Designing a minibinder against a Mytilus globin

The target is a globin domain-containing protein from Mytilus.

Target sequence: MLISSEKQKAVMTENGTHNGVSNGTTSEPSALSEQELEAINETWTLIWNDKKNNGIELFIKLFTHFPESQNFFKDFKGLPIEEVREHKKLRAHALSVMYALKSFIDNLDDEETLDALVRKNAQNHAERGVGEREVKMLLPAFLELLNEQLQEKTTDLHKSAWTKLFGVIALVAREEQNHLK

Starting binder: MTKEEIFEILLEEAEEIAGEEISEYDKRQLRQFAEDMEEAYNNGDYEEFEELYDAALEFIKQFGNNSPIF

A model of the two together, with the target as the first chain:
């Protein structure tokens, strides 16, 4: 199971105080199947092999899909996208994010370590006002990048697997945002 | 330079910005950078070494108050 049972219980407690009934209103990510884990590892290897360029393109796609997201970055606010693409600070930041994702992918088989890594990342982002919404914005950018890397042959299995992983990251981000209140 | 020496440099910078000891999970990230930086250094790929250092500094910024990491 990708997410620890404690995390699943915490979410159920917030929504499942009703006696004996969960009517399907929760949007909890499902556990990753063995096939989905293989799909993540296989496709991540392709992305990681060109991590510097893929990291840059991930952010270019993010800013293209959600132009308002560019404003989170003082160094990029108001710059034309082609100038941002060549920016040394984007290159450094994008590579840092790729290493954070690598740490998650490398620990998909260790639920306790994965939870701790994702949660520490979420805590750091929450203090800066970045959380669930921003993680969800990143997903369509990532899926577009993935589809390009697979030469437009991305399957429903690939999409399902990465959507579930980003769903876990987004859920933890929401939890940590709520803790700061 | 060894990965241990690189890690200590990154850790010192991280703790200075944080004003406190950083978590073992954040140290794990610094160790991953240090390992890859050591490899780059040993291969004579000093451009890669500098790019990795810059990425590590971006990670370290999260311990201050002023920039989005995302």
């Amino acid at each position: 199971m990708l997410i620890s049972s404690e995390k699943q219980k915490a979410v159920m407690t917030e929504n499942g105080t009703h006696n004996g009934v969960s009517n399907g209103t929760t949007s909890e990510p499902s556990a990753l199947s063995e096939q989905e884990l293989e799909a993540i590892n296989e496709t991540w290897t392709l992305i990681w092999n060109d991590k510097k360029n893929n990291g840059i393109e991930l952010f270019i796609k993010l800013f293209t899909h959600f132009p308002e997201s560019q404003n989170f970055f003082k160094d990029f606010k108001g710059l034309p996208i082609e100038e941002v693409r060549e920016h040394k600070k984007l290159r450094a930041h994008a590579l840092s994010v790729m290493y954070a994702l690598k740490s998650f992918i490398d620990n998909l088989d260790d639920e306790e370590t994965l939870d701790a890594l994702v949660r520490k990342n979420a805590q750091n982002h929450a203090e800066r006002g970045v959380g669930e919404r921003e993680v969800k914005m990143l997903l369509p950018a990532f899926l577009e990048l993935l589809n390009e890397q697979l030469q437009e042959k991305t399957t429903d299995l690939h999409k399902s697997a990465w959507t579930k992983l980003f769903g876990v990251i987004a859920l933890v981000a929401r939890e940590e945002q709520n803790h700061l209140k | 330079m060894t990965k241990e020496e690189i890690f200590e440099i990154l850790l010192e910078e991280a703790e200075e910005i944080a004003g406190e000891e950083i978590s073992e999970y954040d140290k794990r990230q610094l160790r991953q950078f240090a390992e890859d930086m050591e490899e780059a250094y040993n291969n004579g790929d000093y451009e890669e070494f500098e790019e990795l250092y810059d990425a590590a500094l971006e990670f370290i910024k999260q311990f201050g108050n002023n920039s989005p990491i995302f």

All structures and binding outcomes here come from prediction, not measurement.

1. Problem: Does p.Asn65Trp weaken binding relative to the starting binder, our first working design? Solution: Yes, predicted binding falls sharply. The binder's loop residue Asn65 only grazes target Arg128, and the much larger tryptophan does the same, so the contacts do not explain the loss. The swap is dropped.

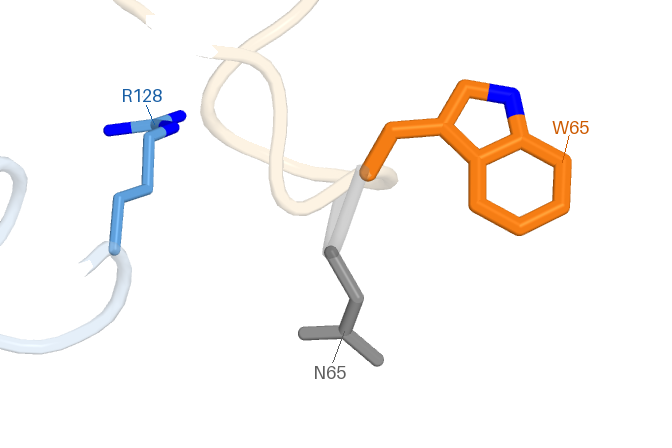
The p.Asn65Trp swap beside target Arg128, with the old side chain gray, the new one orange and the target blue. Each close-up shows one of several predicted models, with close polar atoms joined by dashes; only those that persist from model to model count as bonds in the text.

2. Problem: Should p.Glu48Gly/p.Glu51Gln be considered a downgrade from the working design? Solution: Yes, a large predicted downgrade. Both glutamates, on binder helix 3, form salt bridges with target Lys52, and the variant cannot be placed reliably on the target. Losing both charges is a plausible cause, though glycine may also loosen the helix. Neither swap is kept.

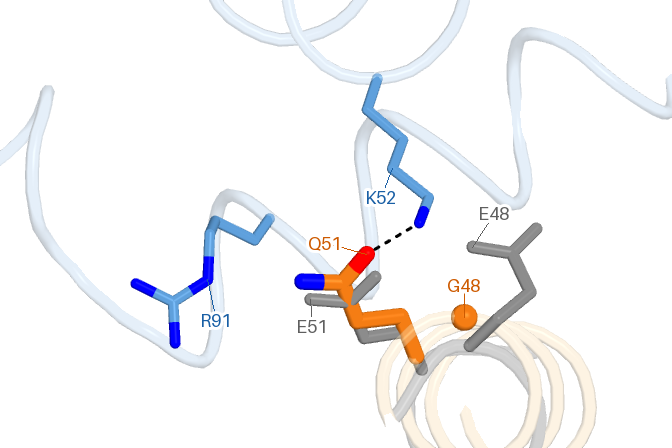
The p.Glu48Gly/p.Glu51Gln swaps with target Lys52 and Arg91.

3. Problem: Is binding preserved in the p.Asp26His/p.Pro68Ala design? Solution: No, it is predicted to be greatly reduced. Asp26, on binder helix 2, lies against target Lys120 and forms a salt bridge with it, while the binder's loop residue Pro68 brushes target Phe72 and Arg128. After the swaps, the binding arrangement is uncertain. The lost charge or a floppier loop could be responsible, and both swaps are discarded.

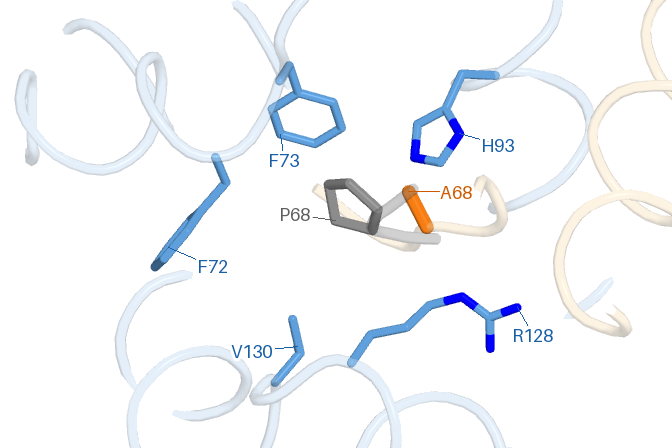
The p.Pro68Ala swap, overlaid on the earlier design's pose, with target Phe72, His93 and Arg128.

4. Problem: Can p.Arg28Asn/p.Phe33Pro/p.Gly64Asp out-bind the working design? Solution: No, it is predicted to fall far short. On binder helix 2, Asn28 loses the arginine's hydrogen bond to target Asn107, while Pro33 still meets target Tyr99. Binder loop position 64 has no lasting contact either way. The binder shifts, and its Leu52 leaves target Tyr99. Proline may distort the helix, but its effect is not isolated. The working design stands.

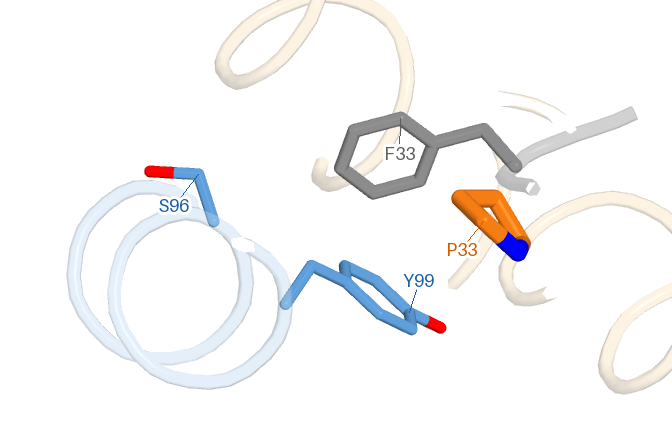
The p.Phe33Pro swap with target Ser96 and Tyr99.

5. Problem: Should I worry that p.Ser23Asp/p.Tyr25Leu might wreck binding? Solution: No, it is expected to enhance it. The binder's loop residue Ser23 rests against target Lys120, and aspartate turns that contact into a salt bridge. On binder helix 2, Leu25 keeps the tyrosine's contacts with target Ala116 and Leu117 and adds Lys120. Charge pairing, a better aliphatic fit or both may account for the gain. This becomes the working design.

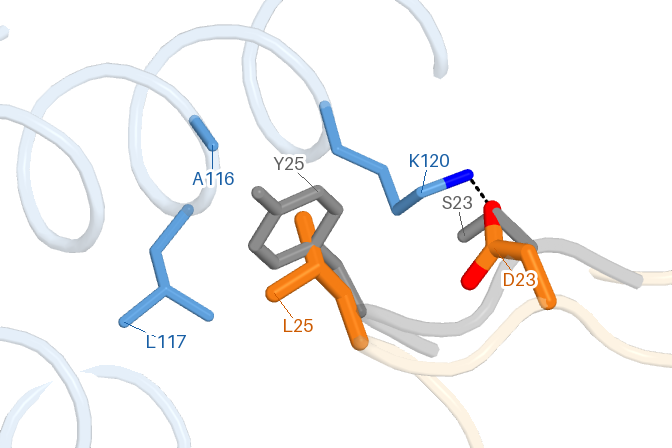
The p.Ser23Asp/p.Tyr25Leu swaps with target Ala116, Leu117 and Lys120.

6. Problem: Does p.Ile69Pro weaken binding? Solution: No, it strengthens predicted binding. In the binder's tail loop, Ile69 lies against target His125 and Val130. Proline settles against target Phe72 and Phe73 instead, keeping the backbone hydrogen bond to target His93. Its rigid ring may suit these aromatic neighbours and steady the tail. Elsewhere, binder Asp26 and Arg28 gain hydrogen bonds to target Asn124 and Asn107 respectively, though binder Asp23 loses its salt bridge. The swap is carried forward.

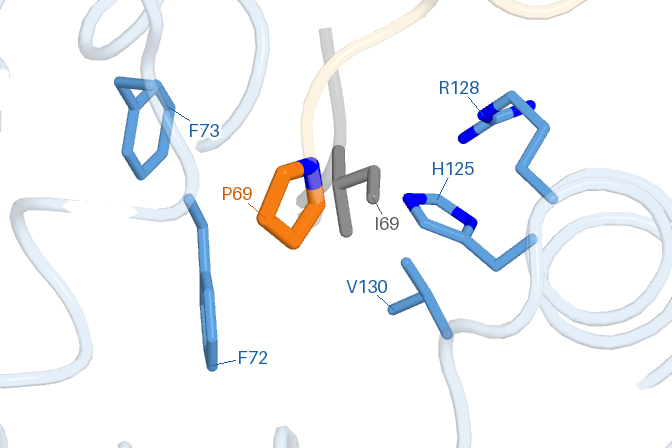
The p.Ile69Pro swap with target Phe72, Phe73, His125 and Val130.

7. Problem: Does p.Phe33Asp count as a downgrade from the working design? Solution: Yes, a severe one in the prediction. Binder Phe33 presses against target Tyr99, which aspartate hardly reaches, and binder Gln29 and Ala55 lose their hydrogen bonds to the target. A short, charged side chain probably cannot replace the nonpolar contact between two rings. Phe33 stays.

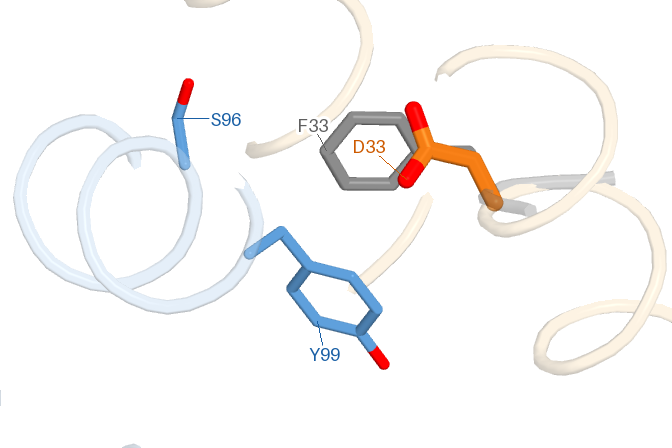
The p.Phe33Asp swap with target Ser96 and Tyr99.

8. Problem: Is binding preserved with p.Phe33Trp/p.Gly64Asp/p.Ser67Glu? Solution: No, modelled binding is much reduced. Binder Trp33 keeps the contact with target Tyr99 and adds Ser96. In the binder's tail, however, Gly64 skims target Arg128 and Ser67 hydrogen-bonds to it, and neither acidic replacement holds a steady contact. A nearby arginine thus does not guarantee a salt bridge. The tail changes or tryptophan's bulk could be at fault, and none of the swaps is kept.

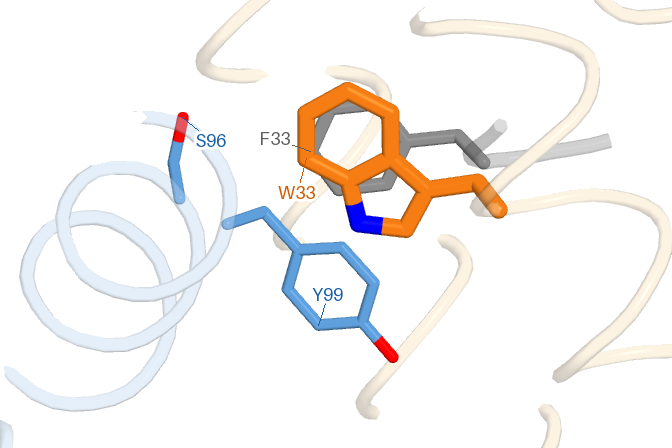
The p.Phe33Trp swap with target Ser96 and Tyr99.

9. Problem: Can p.Leu25Phe/p.Asp36Gly/p.Phe70Tyr out-bind the working design? Solution: No, its predicted binding falls short. On binder helix 2, Phe25 adds a contact with target Leu117, but Gly36 gives up the aspartate's hydrogen bond to target Tyr99. The binder's terminal Phe70 nestles among target Phe59, Leu62 and Glu134, with a backbone hydrogen bond to His93, and tyrosine trades all this for target Val130. Its hydroxyl may suit that largely nonpolar site poorly, though the swaps are not separated. All are dropped.

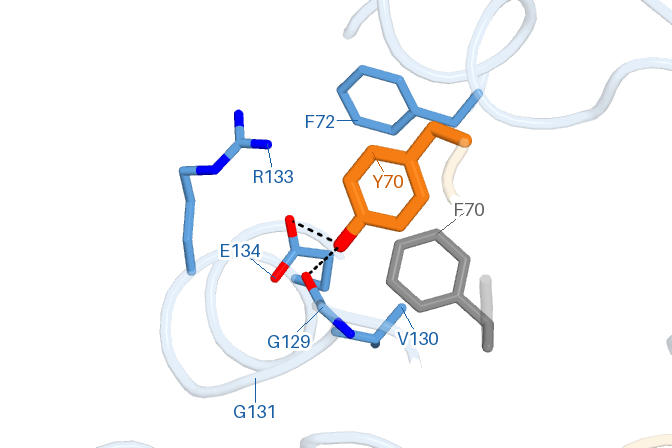
The p.Phe70Tyr swap, with the old binder overlaid on the new pose, near target Phe72, Val130 and Glu134.

10. Problem: Should I worry that p.Gln29Phe/p.Ala55Ser/p.Pro69Leu might wreck binding? Solution: Yes, binding is predicted to worsen greatly. On binder helix 2, Phe29 exchanges a hydrogen bond to target Tyr99's backbone for contacts with target Ala100 and Ser103. On binder helix 3, Ser55 stays beside target Leu95 and adds a hydrogen bond to target Ala92's backbone. Binder Leu69 leaves target Phe72 and Phe73 for His125. Losing the proline's fit may contribute, but any of the swaps could matter. The working design is unchanged.

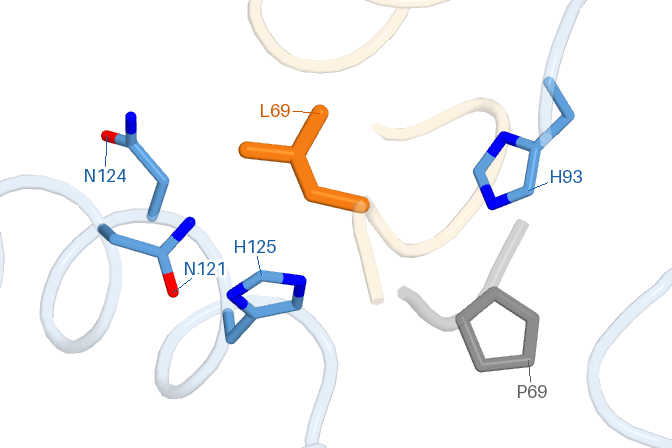
The p.Pro69Leu swap, with the old binder overlaid on the new pose, near target His93 and His125.

11. Problem: Does p.Glu48Asp/p.Gln62Asn weaken binding? Solution: Yes, the predicted loss is large. On binder helix 3, Glu48 pairs with target Lys52, while Gln62 hydrogen-bonds to target Asn124 and, through the backbone, to Arg128. The variant has no dependable placement, so its contacts are unknown. Each swap keeps the functional group but removes one carbon, suggesting that reach matters at one or both sites. Neither is kept.

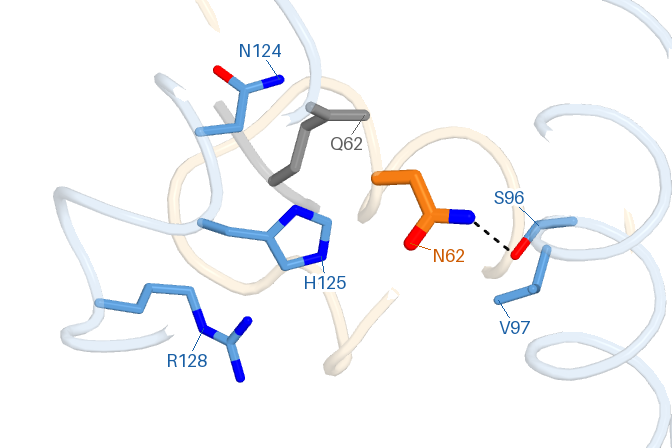
The p.Gln62Asn swap with target Asn124, His125 and Arg128.

12. Problem: Should p.Gln32Asn/p.Gln62Val be considered a downgrade? Solution: Yes, a steep computed downgrade. On binder helix 2, Asn32 loses the glutamine's contact with target Tyr99. Binder Val62 keeps the backbone bond to target Arg128 but meets His93 instead of Asn124, and the binder shifts position. Valine's side chain cannot hydrogen-bond, which again hints at a need for a long polar residue, although the swap at position 32 may share the blame. Both are discarded.

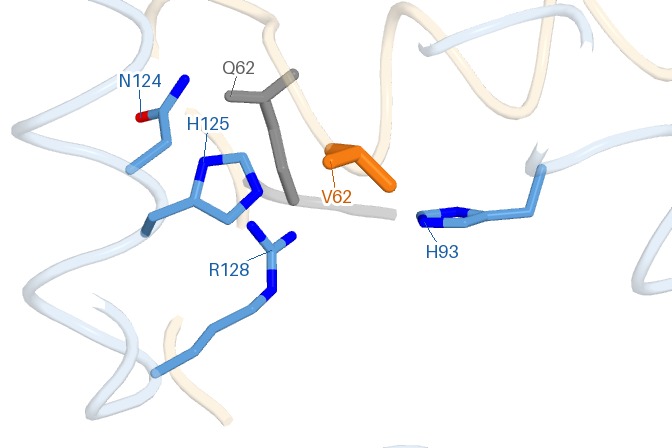
The p.Gln62Val swap with target His93, Asn124 and Arg128.

13. Problem: Is binding preserved with p.Asp23Ser/p.Gln29Leu/p.Pro69Ile? Solution: No, predicted binding is reduced. Binder Ser23 retains only a faint contact with target Lys120, and binder Ile69 lets go of target Phe72 and Phe73. Binder Leu29 replaces a hydrogen bond with packing against target Tyr99 and Ala100. Two of these swaps undo changes from improved designs, so the loss cannot be pinned on the leucine. The working design stands.

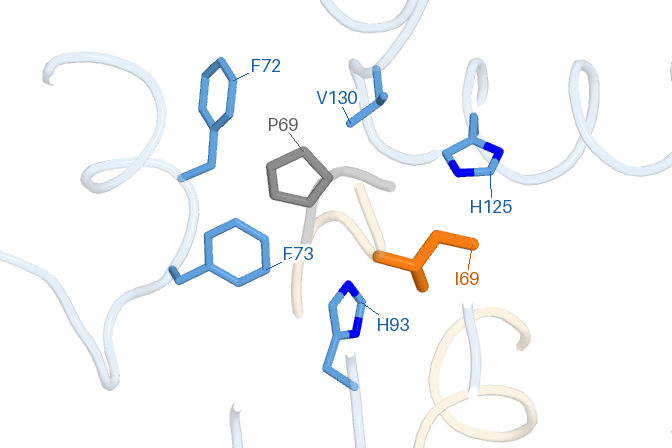
The p.Pro69Ile swap with target Phe72, Phe73 and His93.

14. Problem: Can p.Gln29Leu/p.Phe59Trp/p.Ser67Pro out-bind the working design? Solution: Yes, it is predicted to. Binder Leu29 again trades the hydrogen bond to target Tyr99's backbone for contacts with Tyr99 and Ala100. On binder helix 3, Trp59 loses a backbone hydrogen bond to target Ser96 and only skims Ser96 and Ala100. Binder Pro67 stays against target Arg128 without the serine's hydrogen bond, while binder Gln32 and Phe70 pick up target Lys102 and Leu138 respectively. Better nonpolar packing and a stiffer tail may outweigh the lost bonds, but no single swap can be credited. All three join the working design.

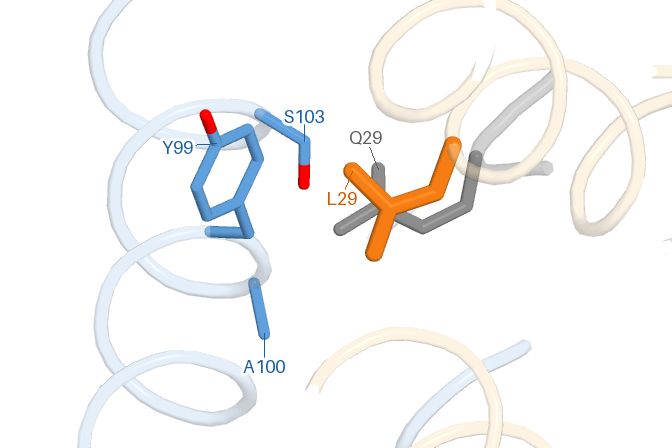
The p.Gln29Leu swap with target Tyr99, Ala100 and Ser103.

15. Problem: Should I worry that p.Phe33Thr might wreck binding? Solution: Yes, binding is predicted to be far worse. Binder Phe33 sits against target Tyr99, whereas threonine makes only glancing contact. Since neutral threonine fails as charged aspartate does, the missing ring is the likely common cause. Phe33 is retained.

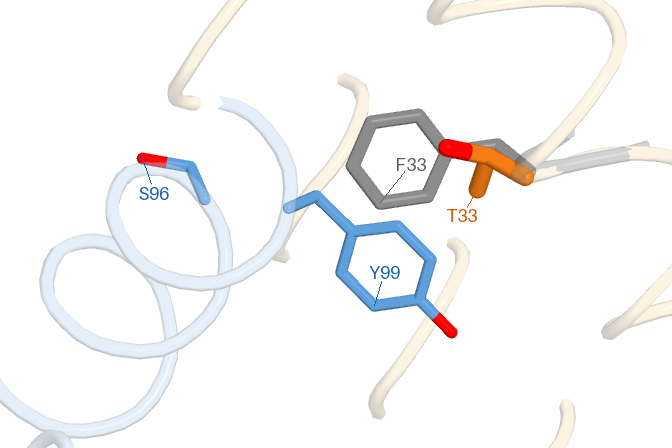
The p.Phe33Thr swap with target Ser96 and Tyr99.

16. Problem: Does p.Ala55Leu weaken binding? Solution: Yes, predicted binding declines. Binder Ala55 fits against target Leu95 and Ser96, while leucine meets target Arg91 and Ala92 instead. New salt bridges form elsewhere, but binder Leu29 loses target Ala100 and binder Leu52 loses target Tyr99. The larger side chain probably does not fit where alanine sits, disturbing the surrounding packing. The swap is dropped.

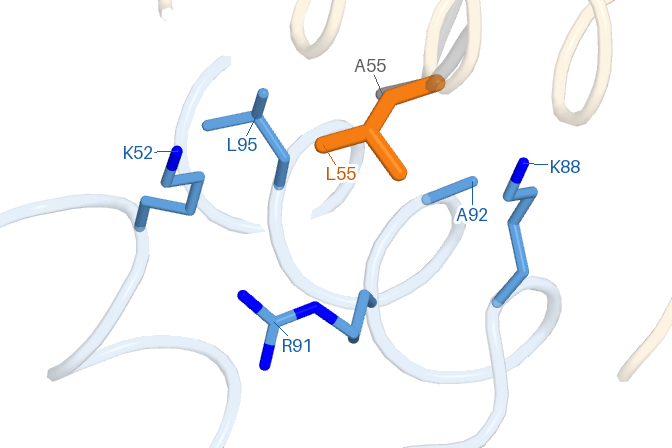
The p.Ala55Leu swap, with the old binder overlaid on the new pose, near target Arg91, Ala92 and Leu95.

17. Problem: Is p.Trp59Tyr a downgrade from the working design? Solution: Yes, a predicted downgrade. Binder Trp59 lightly contacts target Ser96 and Ala100, and tyrosine grazes only Ser96. Binder Gln62 also loses its backbone hydrogen bond to target Arg128. The larger ring may help position this end of helix 3, though such faint contacts leave the reason uncertain. Trp59 stays.

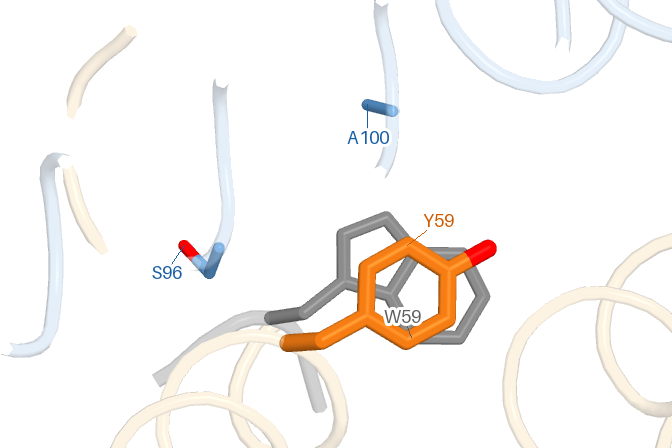
The p.Trp59Tyr swap with target Ser96 and Ala100.

The best overall is design 14, carrying p.Ser23Asp/p.Tyr25Leu/p.Gln29Leu/p.Phe59Trp/p.Ser67Pro/p.Ile69Pro. It is predicted to bind far better than the starting binder, and its interface is modelled with confidence.

Final binder: MTKEEIFEILLEEAEEIAGEEIDELDKRLLRQFAEDMEEAYNNGDYEEFEELYDAALEWIKQFGNNPPPF

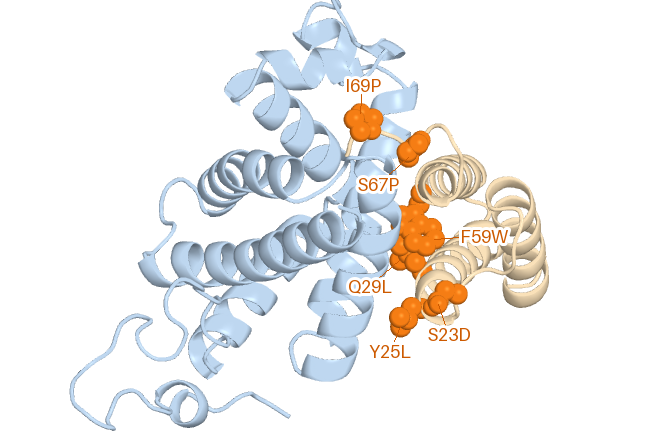
The whole final complex, with the target pale blue, the binder pale orange and side chains that differ from the start as orange spheres.

The predictions favor a binder that surrounds target Tyr99 with the nonpolar side chains of Leu29, Phe33 and Leu52, supported by its Gln32 and a hydrogen bond from its Asp36. Single swaps give the clearest evidence, favoring phenylalanine at binder position 33, a small alanine at 55, tryptophan over tyrosine at 59, and proline at 69 against target Phe72 and Phe73. The proline-rich tail ends with binder Phe70 in a mostly hydrophobic site that includes target Phe59, Leu62, Met137 and Leu138.

Combined swaps suggest, less firmly, keeping that terminal phenylalanine, binder Leu25 against target Ala116 and Leu117, and binder Gln62 reaching target Asn124. They also favor acids at binder positions 23 and 26 beside target Lys120, and glutamates at 48 and 51 facing target Lys52. The predictions argue against small polar residues at binder position 33, extra bulk at 55 and replacing Pro69, and more tentatively against shortening or neutralizing the polar contacts. In the binder's tail, tryptophan at 65 is best avoided, as perhaps are acids at 64 and 67.